The target is a DUF4468 domain-containing protein from Aquimarina, possibly just one domain of it.

Target sequence: MKKIMLVFVALIISCSSKPEKIPLNEISEDLKWAADETAKNIIEFCNNEKALDEFNLRSSTKSKLQKGAGKYLLTCILYSTEVTDIQLGNLYRVNKLKGNIKRFKYKLDIASVNYDIMELHLDLNSNKFIANYTIHGKQKDGKWVSVLDKLELEARKFMKNLN

Starting minibinder sequence: MDEDDEEYLAAIREQFDAFLDKYGSNLDPEKREFARKRLDKFVKTPIFRRNFRDFGPDDLELVFVAIIISVQ

Predicted complex (target, then binder):
């Protein structure tokens, strides 16, 4: 029904109001350093044991890392299959999210068959621990997607259909 | 790489071969071989080798499925 779709679209727009932007010059040097180092480690941890150790230090607990195990496994599959020569680019935006979470957005320099542009979104809590991260990719048709969420969703759908 | 690791990696490769036989029947032999090479490269990464004993069955299945999807 068209009326139902209009209400649904209005609810989506209302729920997706823009997060507050924090000017880059207002980010403390200590917080920026933590974010930059964490972002570098996320890019490198699949193939660098020191980066993995540093990444684990930013994870709140081993149980929290285990709950996110699928995500970092999918990250490393992405780095070994769909992209090559991934490098961390510039921090270009910081948003303030609920719960004193700050979202740091980095450009990624990549070579990929499926994606023209990629970015890293890194969420740090007030103690500078990783609350979340994801990788966004611009597809050939110009649409942005969360690459890790798309891969996980496709894998879960595949697994659901095995039986 | 020590001998225990090689034995475990061999077991993971055998599990993937069985998984391919059950669920990868739509893949031609070249895609199956490509999938095996991707698994082999992935299981040799430091992140996998240091953490694989902490992975549950669902984690391995997710890896297997993601690799199969990537070669389709």
């Amino acid at each position: 029904m068209k009326k139902i779709m209009l209400v649904f679209v209005a609810l989506i727009i209302s729920c997706s109001s823009k997060p507050e932007k924090i000017p880059l010059n207002e980010i403390s040097e200590d917080l920026k350093w933590a974010a930059d180092e964490t972002a570098k480690n996320i890019i490198e941890f699949c193939n660098n044991e020191k980066a993995l150790d540093e990444f684990n230090l930013r994870s709140s607990t081993k149980s929290k890392l285990q709950k996110g195990a699928g995500k970092y496994l999918l990250t490393c599959i992405l780095y070994s299959t769909e992209v090559t020569d991934i490098q961390l680019g510039n921090l270009y935006r910081v948003n303030k999210l609920k719960g004193n979470i700050k979202r740091f957005k980095y450009k990624l320099d990549i070579a990929s068959v499926n994606y023209d542009i990629m970015e890293l979104h890194l969420d740090l809590n007030s103690n500078k621990f990783i609350a979340n991260y994801t990788i966004h990719g611009k597809q050939k048709d110009g649409k942005w997607v969360s690459v890790l969420d798309k891969l996980e969703l496709e894998a879960r759908k595949f697994m659901k259909n095995l039986n | 790489m020590d001998e225990d690791d090689e034995e475990y990696l061999a077991a993971i490769r055998e599990q993937f071969d069985a998984f391919l036989d059950k669920y990868g029947s739509n893949l031609d032999p070249e895609k199956r071989e490509f999938a095996r090479k991707r698994l082999d490269k992935f299981v040799k990464t430091p992140i996998f080798r240091r953490n694989f004993r902490d992975f549950g069955p669902d984690d391995l299945e997710l890896v297997f499925v993601a690799i199969i999807i990537s070669v389709q």

All structures here are modelled, and every outcome is a prediction drawn from a computed interface, not a measurement.

What happens with D59E+E61D+I69M in the binder, where D59 grazes the target's A69, G70 and L73, E61 grazes its M159 and L162, and I69 packs against its E154, A155 and F158? The variant ranks about level with the start, which remains the baseline. E59 now rests on the target's L73, D61 meets its M159, and M69 keeps isoleucine's partners. Acid replaces acid and one hydrophobic side chain replaces another, which probably explains the tie.

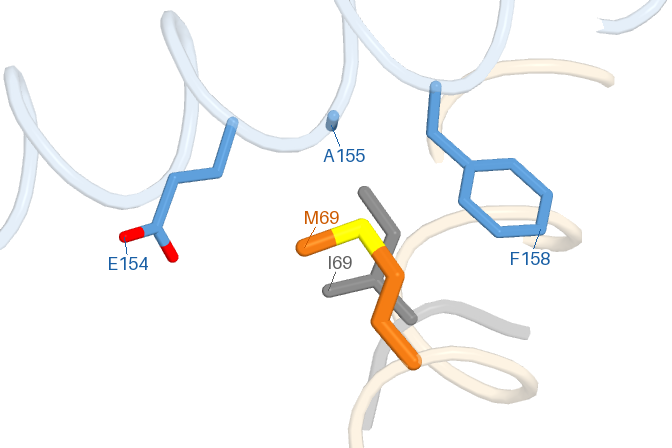
I69M is shown with the old side chain in gray, the new one in orange and the target's E154, A155 and F158 in blue. Each close-up shows one of several predicted models, with close polar atoms joined by dashes; some don't hold up in repeat predictions, and the text doesn't count them.

How does K41E+F55E+Q72F fare, given that the binder's loop residue F55 lies against the target's L73, while K41 and Q72 only brush the target's S80 and F158, respectively? It ranks lower and is dropped. No reliable bound arrangement emerges, so the new contacts are unknown. Putting a charge where an aromatic ring covered a leucine is a plausible cost, but the mutations are not tested separately.

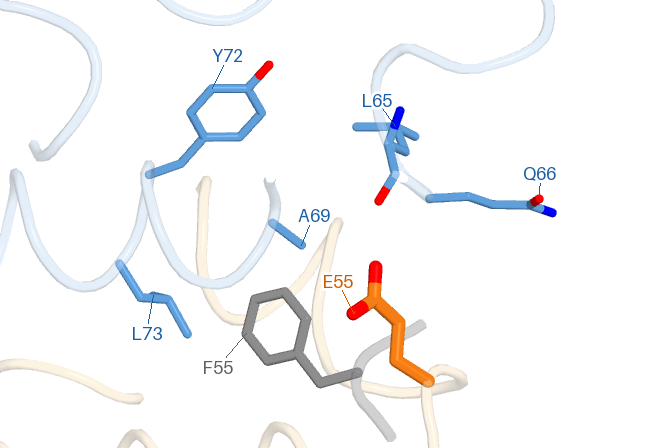
F55E is shown with the target's L65, Q66, A69, Y72 and L73.

What about Y23D+R38Y+I47L, when the binder's Y23 touches the target's L162, R38 touches its T81, and I47 in helix 3 sits among its F45, C46, L52, Y72 and C76? The modelled interface improves, and this variant becomes the baseline. D23 and Y38 keep the old partners, while L47 retains the target's F45, L52 and C76. Elsewhere, the binder's K41 gains the target's S80, and A66 gains its L151. A subtly better fit may be responsible, though no single mutation can take the credit.

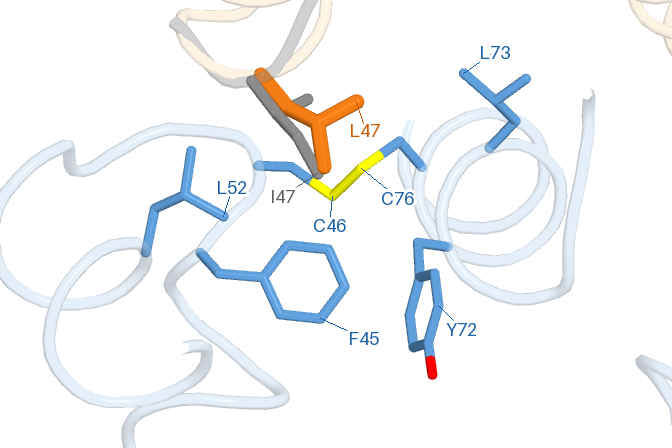
I47L is shown with the target's F45, C46, L52, Y72, L73 and C76.

What does A66E do in the binder's helix 4, where the alanine lies against the target's I77 and L151? The modelled interface deteriorates sharply, so alanine stays. E66 keeps both partners and reaches the target's A155, but the binder's L62 loses the target's M159, and I69 loses its A155. A long, charged side chain among hydrophobic residues probably crowds its neighbors and is costly to shield from water.

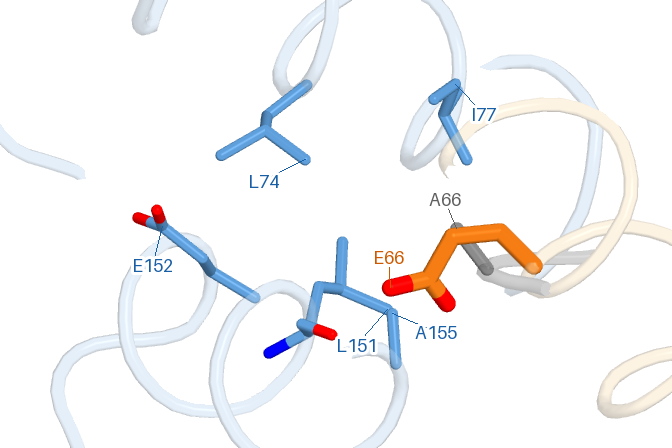
A66E is shown with the target's L74, I77, L151, E152 and A155.

How does S70T compare, with the binder's serine in helix 4 resting on the target's T81? The ranking is essentially unchanged, and so is the baseline. T70 contacts the target's L151 instead. Threonine keeps the hydroxyl and adds a methyl group, which seems to fit here without a clear benefit.

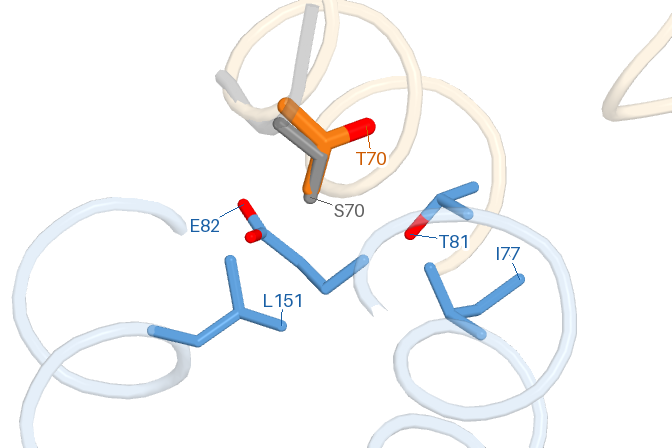
S70T is shown with the target's I77, T81, E82 and L151.

What follows from Y38H+E61L+I69T, where the binder's Y38 meets the target's T81, E61 meets its M159, and I69 spans its L151, E154, A155 and F158? This variant ranks far lower and is set aside. H38 adds a hydrogen bond to the backbone of the target's S80, and L61 still meets its M159, but T69 keeps only its F158. The binder's L62 and A66 also lose contacts. The shorter, more polar residue at 69 is a likely culprit, as it leaves much of that patch uncovered.

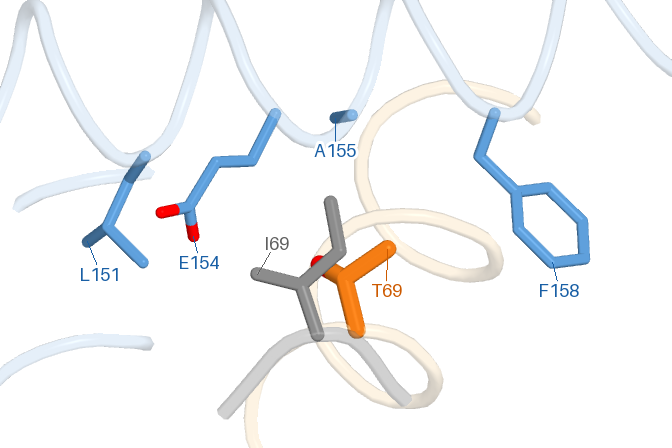
I69T is shown with the target's L151, E154, A155 and F158.

Where does G24A+P46K+D58E land, given that the binder's G24 has no lasting target contact, P46 in helix 3 touches the target's C46 and N47, and D58 grazes its M159? It ranks higher, and all three mutations carry forward. K46 forms a backbone-to-backbone hydrogen bond with the target's C46 and packs against its N47 and E49, while A24 and E58 engage no more than their predecessors. Lysine has the backbone NH that proline lacks, and its positive charge may suit the nearby glutamate. That makes P46K the likeliest contributor, although it is not isolated.

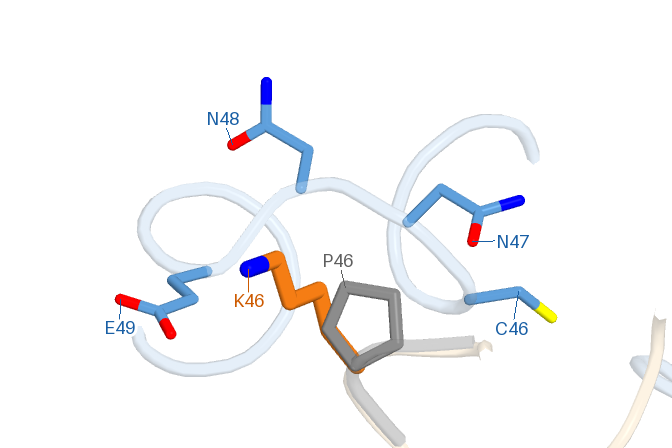
P46K is shown with the target's C46, N47, N48 and E49.

What is the effect of D28S, at a binder loop position with no persistent contact with the target? The modelled interface is about as good as before, and the baseline stands. S28 also stays clear of the target, so the swap presumably has little to act on.

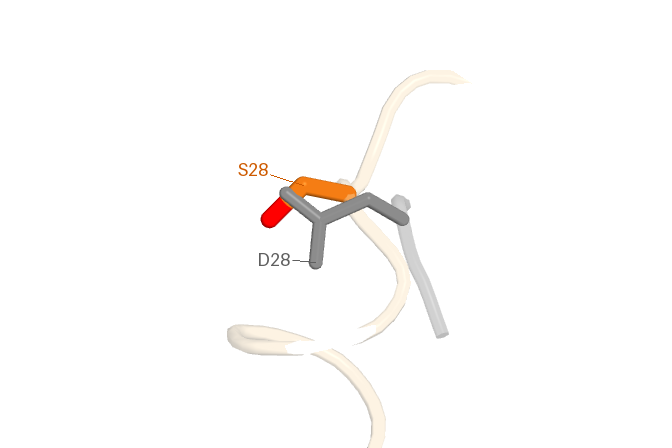
D28S is shown, with no target residue near enough to draw.

What does A66V bring to the binder alanine that nestles against the target's I77 and L151? The variant ranks lower and is not kept. V66 touches only the target's I77, and the binder's D59 loses the target's L73, although L62 picks up its A69. Since both valine and glutamate do worse than alanine, space appears to be limiting here, even for a hydrophobic side chain.

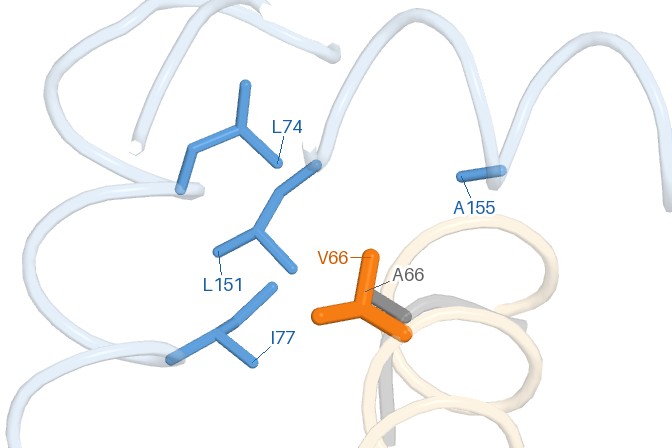
A66V is shown with the target's L74, I77, L151 and A155.

How does Y38Q+F55Y+I67M turn out, when the binder's Y38 rests on the target's T81, F55 rests on its L73, and I67 skims its I77? It ranks roughly alongside the baseline, which is retained. Q38 and Y55 keep the old partners, and M67 reaches the target's T81. The binder's K41 gains a hydrogen bond to the backbone of the target's Y79, while D59, L62 and A66 each lose a contact. Gains and losses may cancel, and tyrosine preserves the ring at 55.

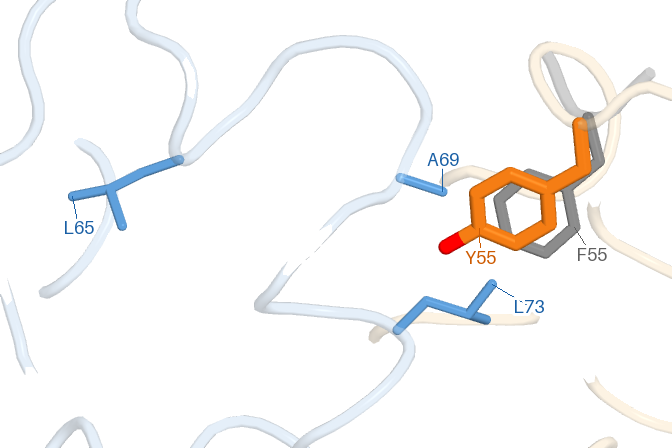
F55Y is shown with the target's L65, A69 and L73.

What comes of Y38Q+K46N+E58L, where the binder's Y38 touches the target's T81, K46 hydrogen-bonds to its C46 and packs against its N47 and E49, and E58 brushes its M159? The variant ranks much lower, yields no dependable model of the complex and is discarded. Y38Q is tolerated in the previous combination, so suspicion falls on K46N or E58L. Asparagine still has a backbone NH, but lacks lysine's reach and charge.

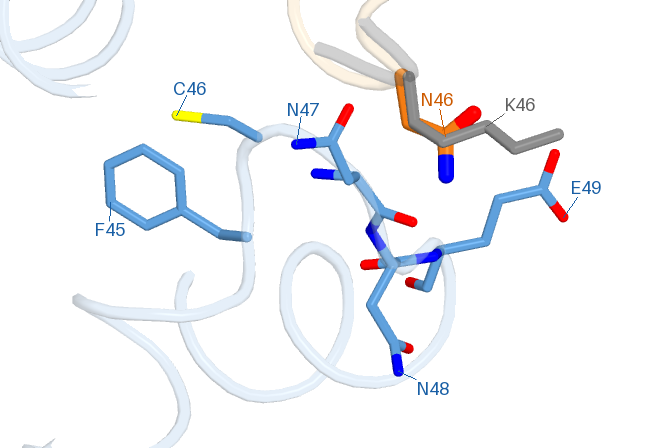
K46N is shown with the target's F45, C46, N47, N48 and E49.

What about K46R+R50P+E61T, given that the binder's K46 engages the target's C46, N47 and E49, R50 lies on its L52 and forms a salt bridge with its D53, and E61 touches its M159 and L162? The modelled interface deteriorates greatly, and the baseline holds. R46 only grazes the target's C46, P50 meets its E49 with no salt bridge, and T61 keeps just its M159. The binder's L47 also loses the target's F45 and L52. Proline may distort helix 3 as well as removing a charge pair, which makes arginine at 46 hard to judge.

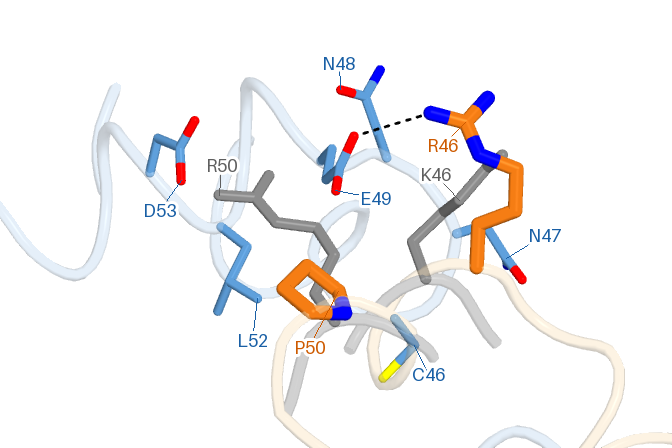
K46R and R50P are shown with the target's C46, N47, N48, E49, L52 and D53.

How does F42I+R50E+I69K fare, with the binder's F42 in helix 2 against the target's C76 and I77, R50 paired with its D53, and I69 on its L151, E154 and A155? This variant falls far below the baseline and is dropped, with no trustworthy pose to inspect. Each mutation could hurt: I42 removes an aromatic ring, E50 puts an acid where a base faced the target's D53, and K69 brings charge to a largely hydrophobic patch.

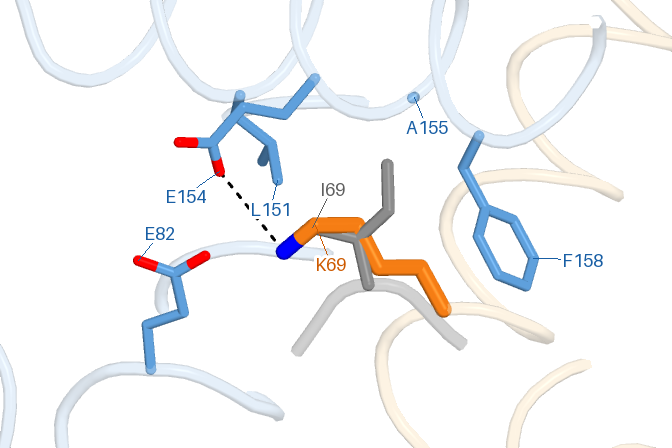
I69K is shown with the target's E82, L151, E154, A155 and F158.

What happens with F42H+D59K+I69M, where the binder's F42 covers the target's C76 and I77, D59 touches its L73, and I69 meets its L151, E154 and A155? It ranks far lower and is not adopted, and the model cannot place it convincingly. I69M is tolerated in the first variant, which points toward the polar ring at 42 or the charge reversal at 59. Both variants that replace F42 fare badly, though neither changes it alone.

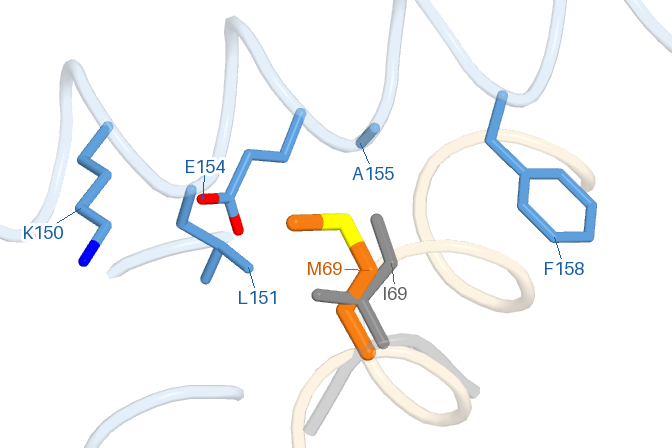
I69M is shown with the target's K150, L151, E154, A155 and F158, the variant being laid onto the earlier design's pose.

What does V65S do in the binder's helix 4, where valine packs against the target's A155, F158 and M159? The variant ranks higher and becomes the baseline. S65 keeps the target's A155 and F158, while the binder's L62 gains the target's R156 and I69 loses its A155. The contacts do not clearly explain the gain, but a smaller side chain may let the helix settle more comfortably.

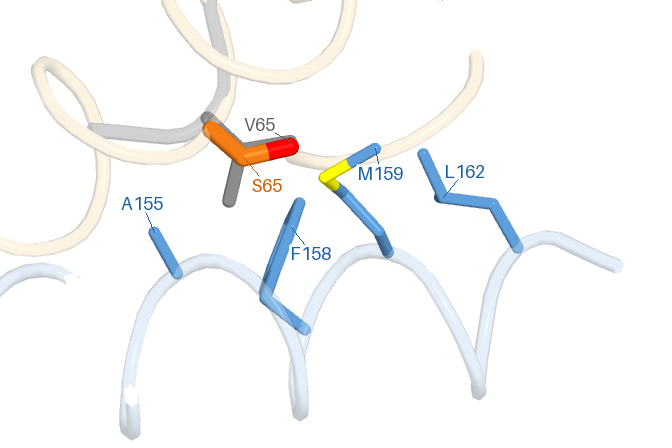
V65S is shown with the target's A155, F158, M159 and L162.

How does E61L+S70T compare, when the binder's E61 lies against the target's M159 and L162, and S70 against its T81? The modelled interface improves, and both mutations are kept. L61 holds the same partners, T70 touches the target's T81 and E82, and the binder's I69 regains the target's A155. Leucine plausibly suits its hydrophobic neighbors better than glutamate does, and S70T alone makes little difference on an earlier baseline. Yet E61L also appears in the poorly ranked Y38H+E61L+I69T, so any benefit may depend on context or be outweighed there.

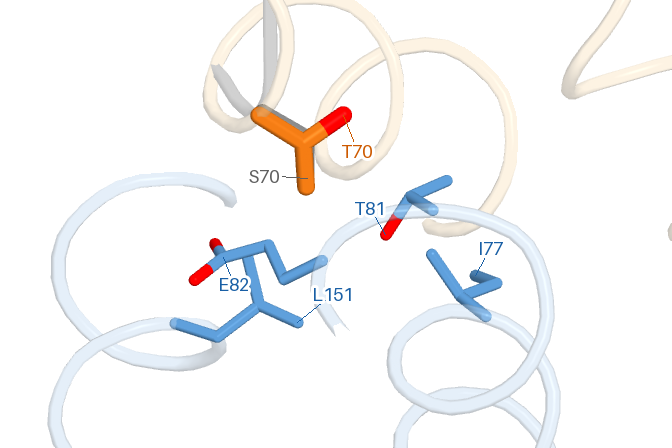
S70T is shown with the target's I77, T81, E82 and L151.

What is the result of E6K, at a position in the binder's helix 1 with no regular target contact? The ranking hardly moves, and the baseline is kept. K6 makes no lasting contact either, so the charge reversal is probably too remote to matter.

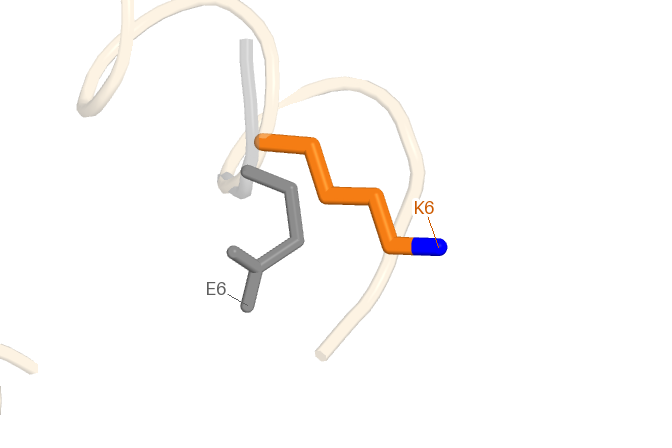
E6K is shown, with no target residue close enough to draw.

The best design overall carries Y23D+G24A+R38Y+P46K+I47L+D58E+E61L+V65S+S70T. It ranks far higher than the start, and its interface is predicted with confidence.

Final sequence: MDEDDEEYLAAIREQFDAFLDKDASNLDPEKREFARKYLDKFVKTKLFRRNFRDFGPEDLLLVFSAIIITVQ

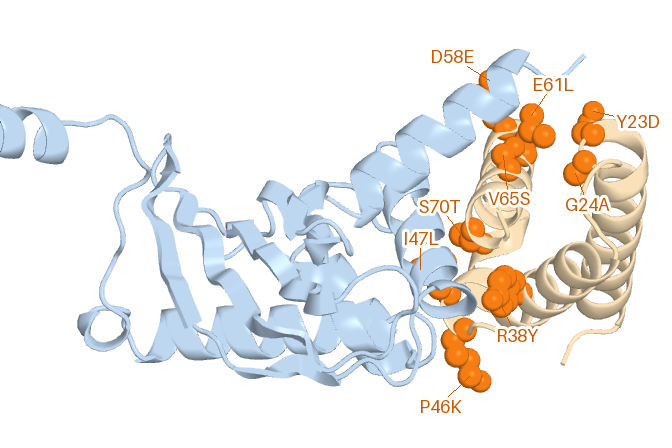
The whole final complex is shown with the target in pale blue, the binder in pale orange and the side chains that differ from the start as orange spheres.

The predictions favor a binder that covers this target's hydrophobic surface with closely fitting side chains. Binder F42, L47, F55 and V63 cover the target's F45, L52, L73, C76 and I77, while L61, L62 and I69 cover its L74, L151, A155, M159 and L162. Small residues are preferred between these in helix 4, with alanine at 66 and serine at 65. At the polar edge, the favored designs have lysine at 46, its backbone bonded to the target's C46, and arginine at 50, paired with its D53. Binder positions 38 and 70, beside the target's T81, appear more tolerant, and the substitutions at 6 and 28 make little difference.

The clearest thing to avoid is extra bulk or charge at binder position 66. On evidence from combined mutations only, the predictions also disfavor replacing F42, K46 or R50, putting an acid at 55, or placing a polar or charged residue at 69.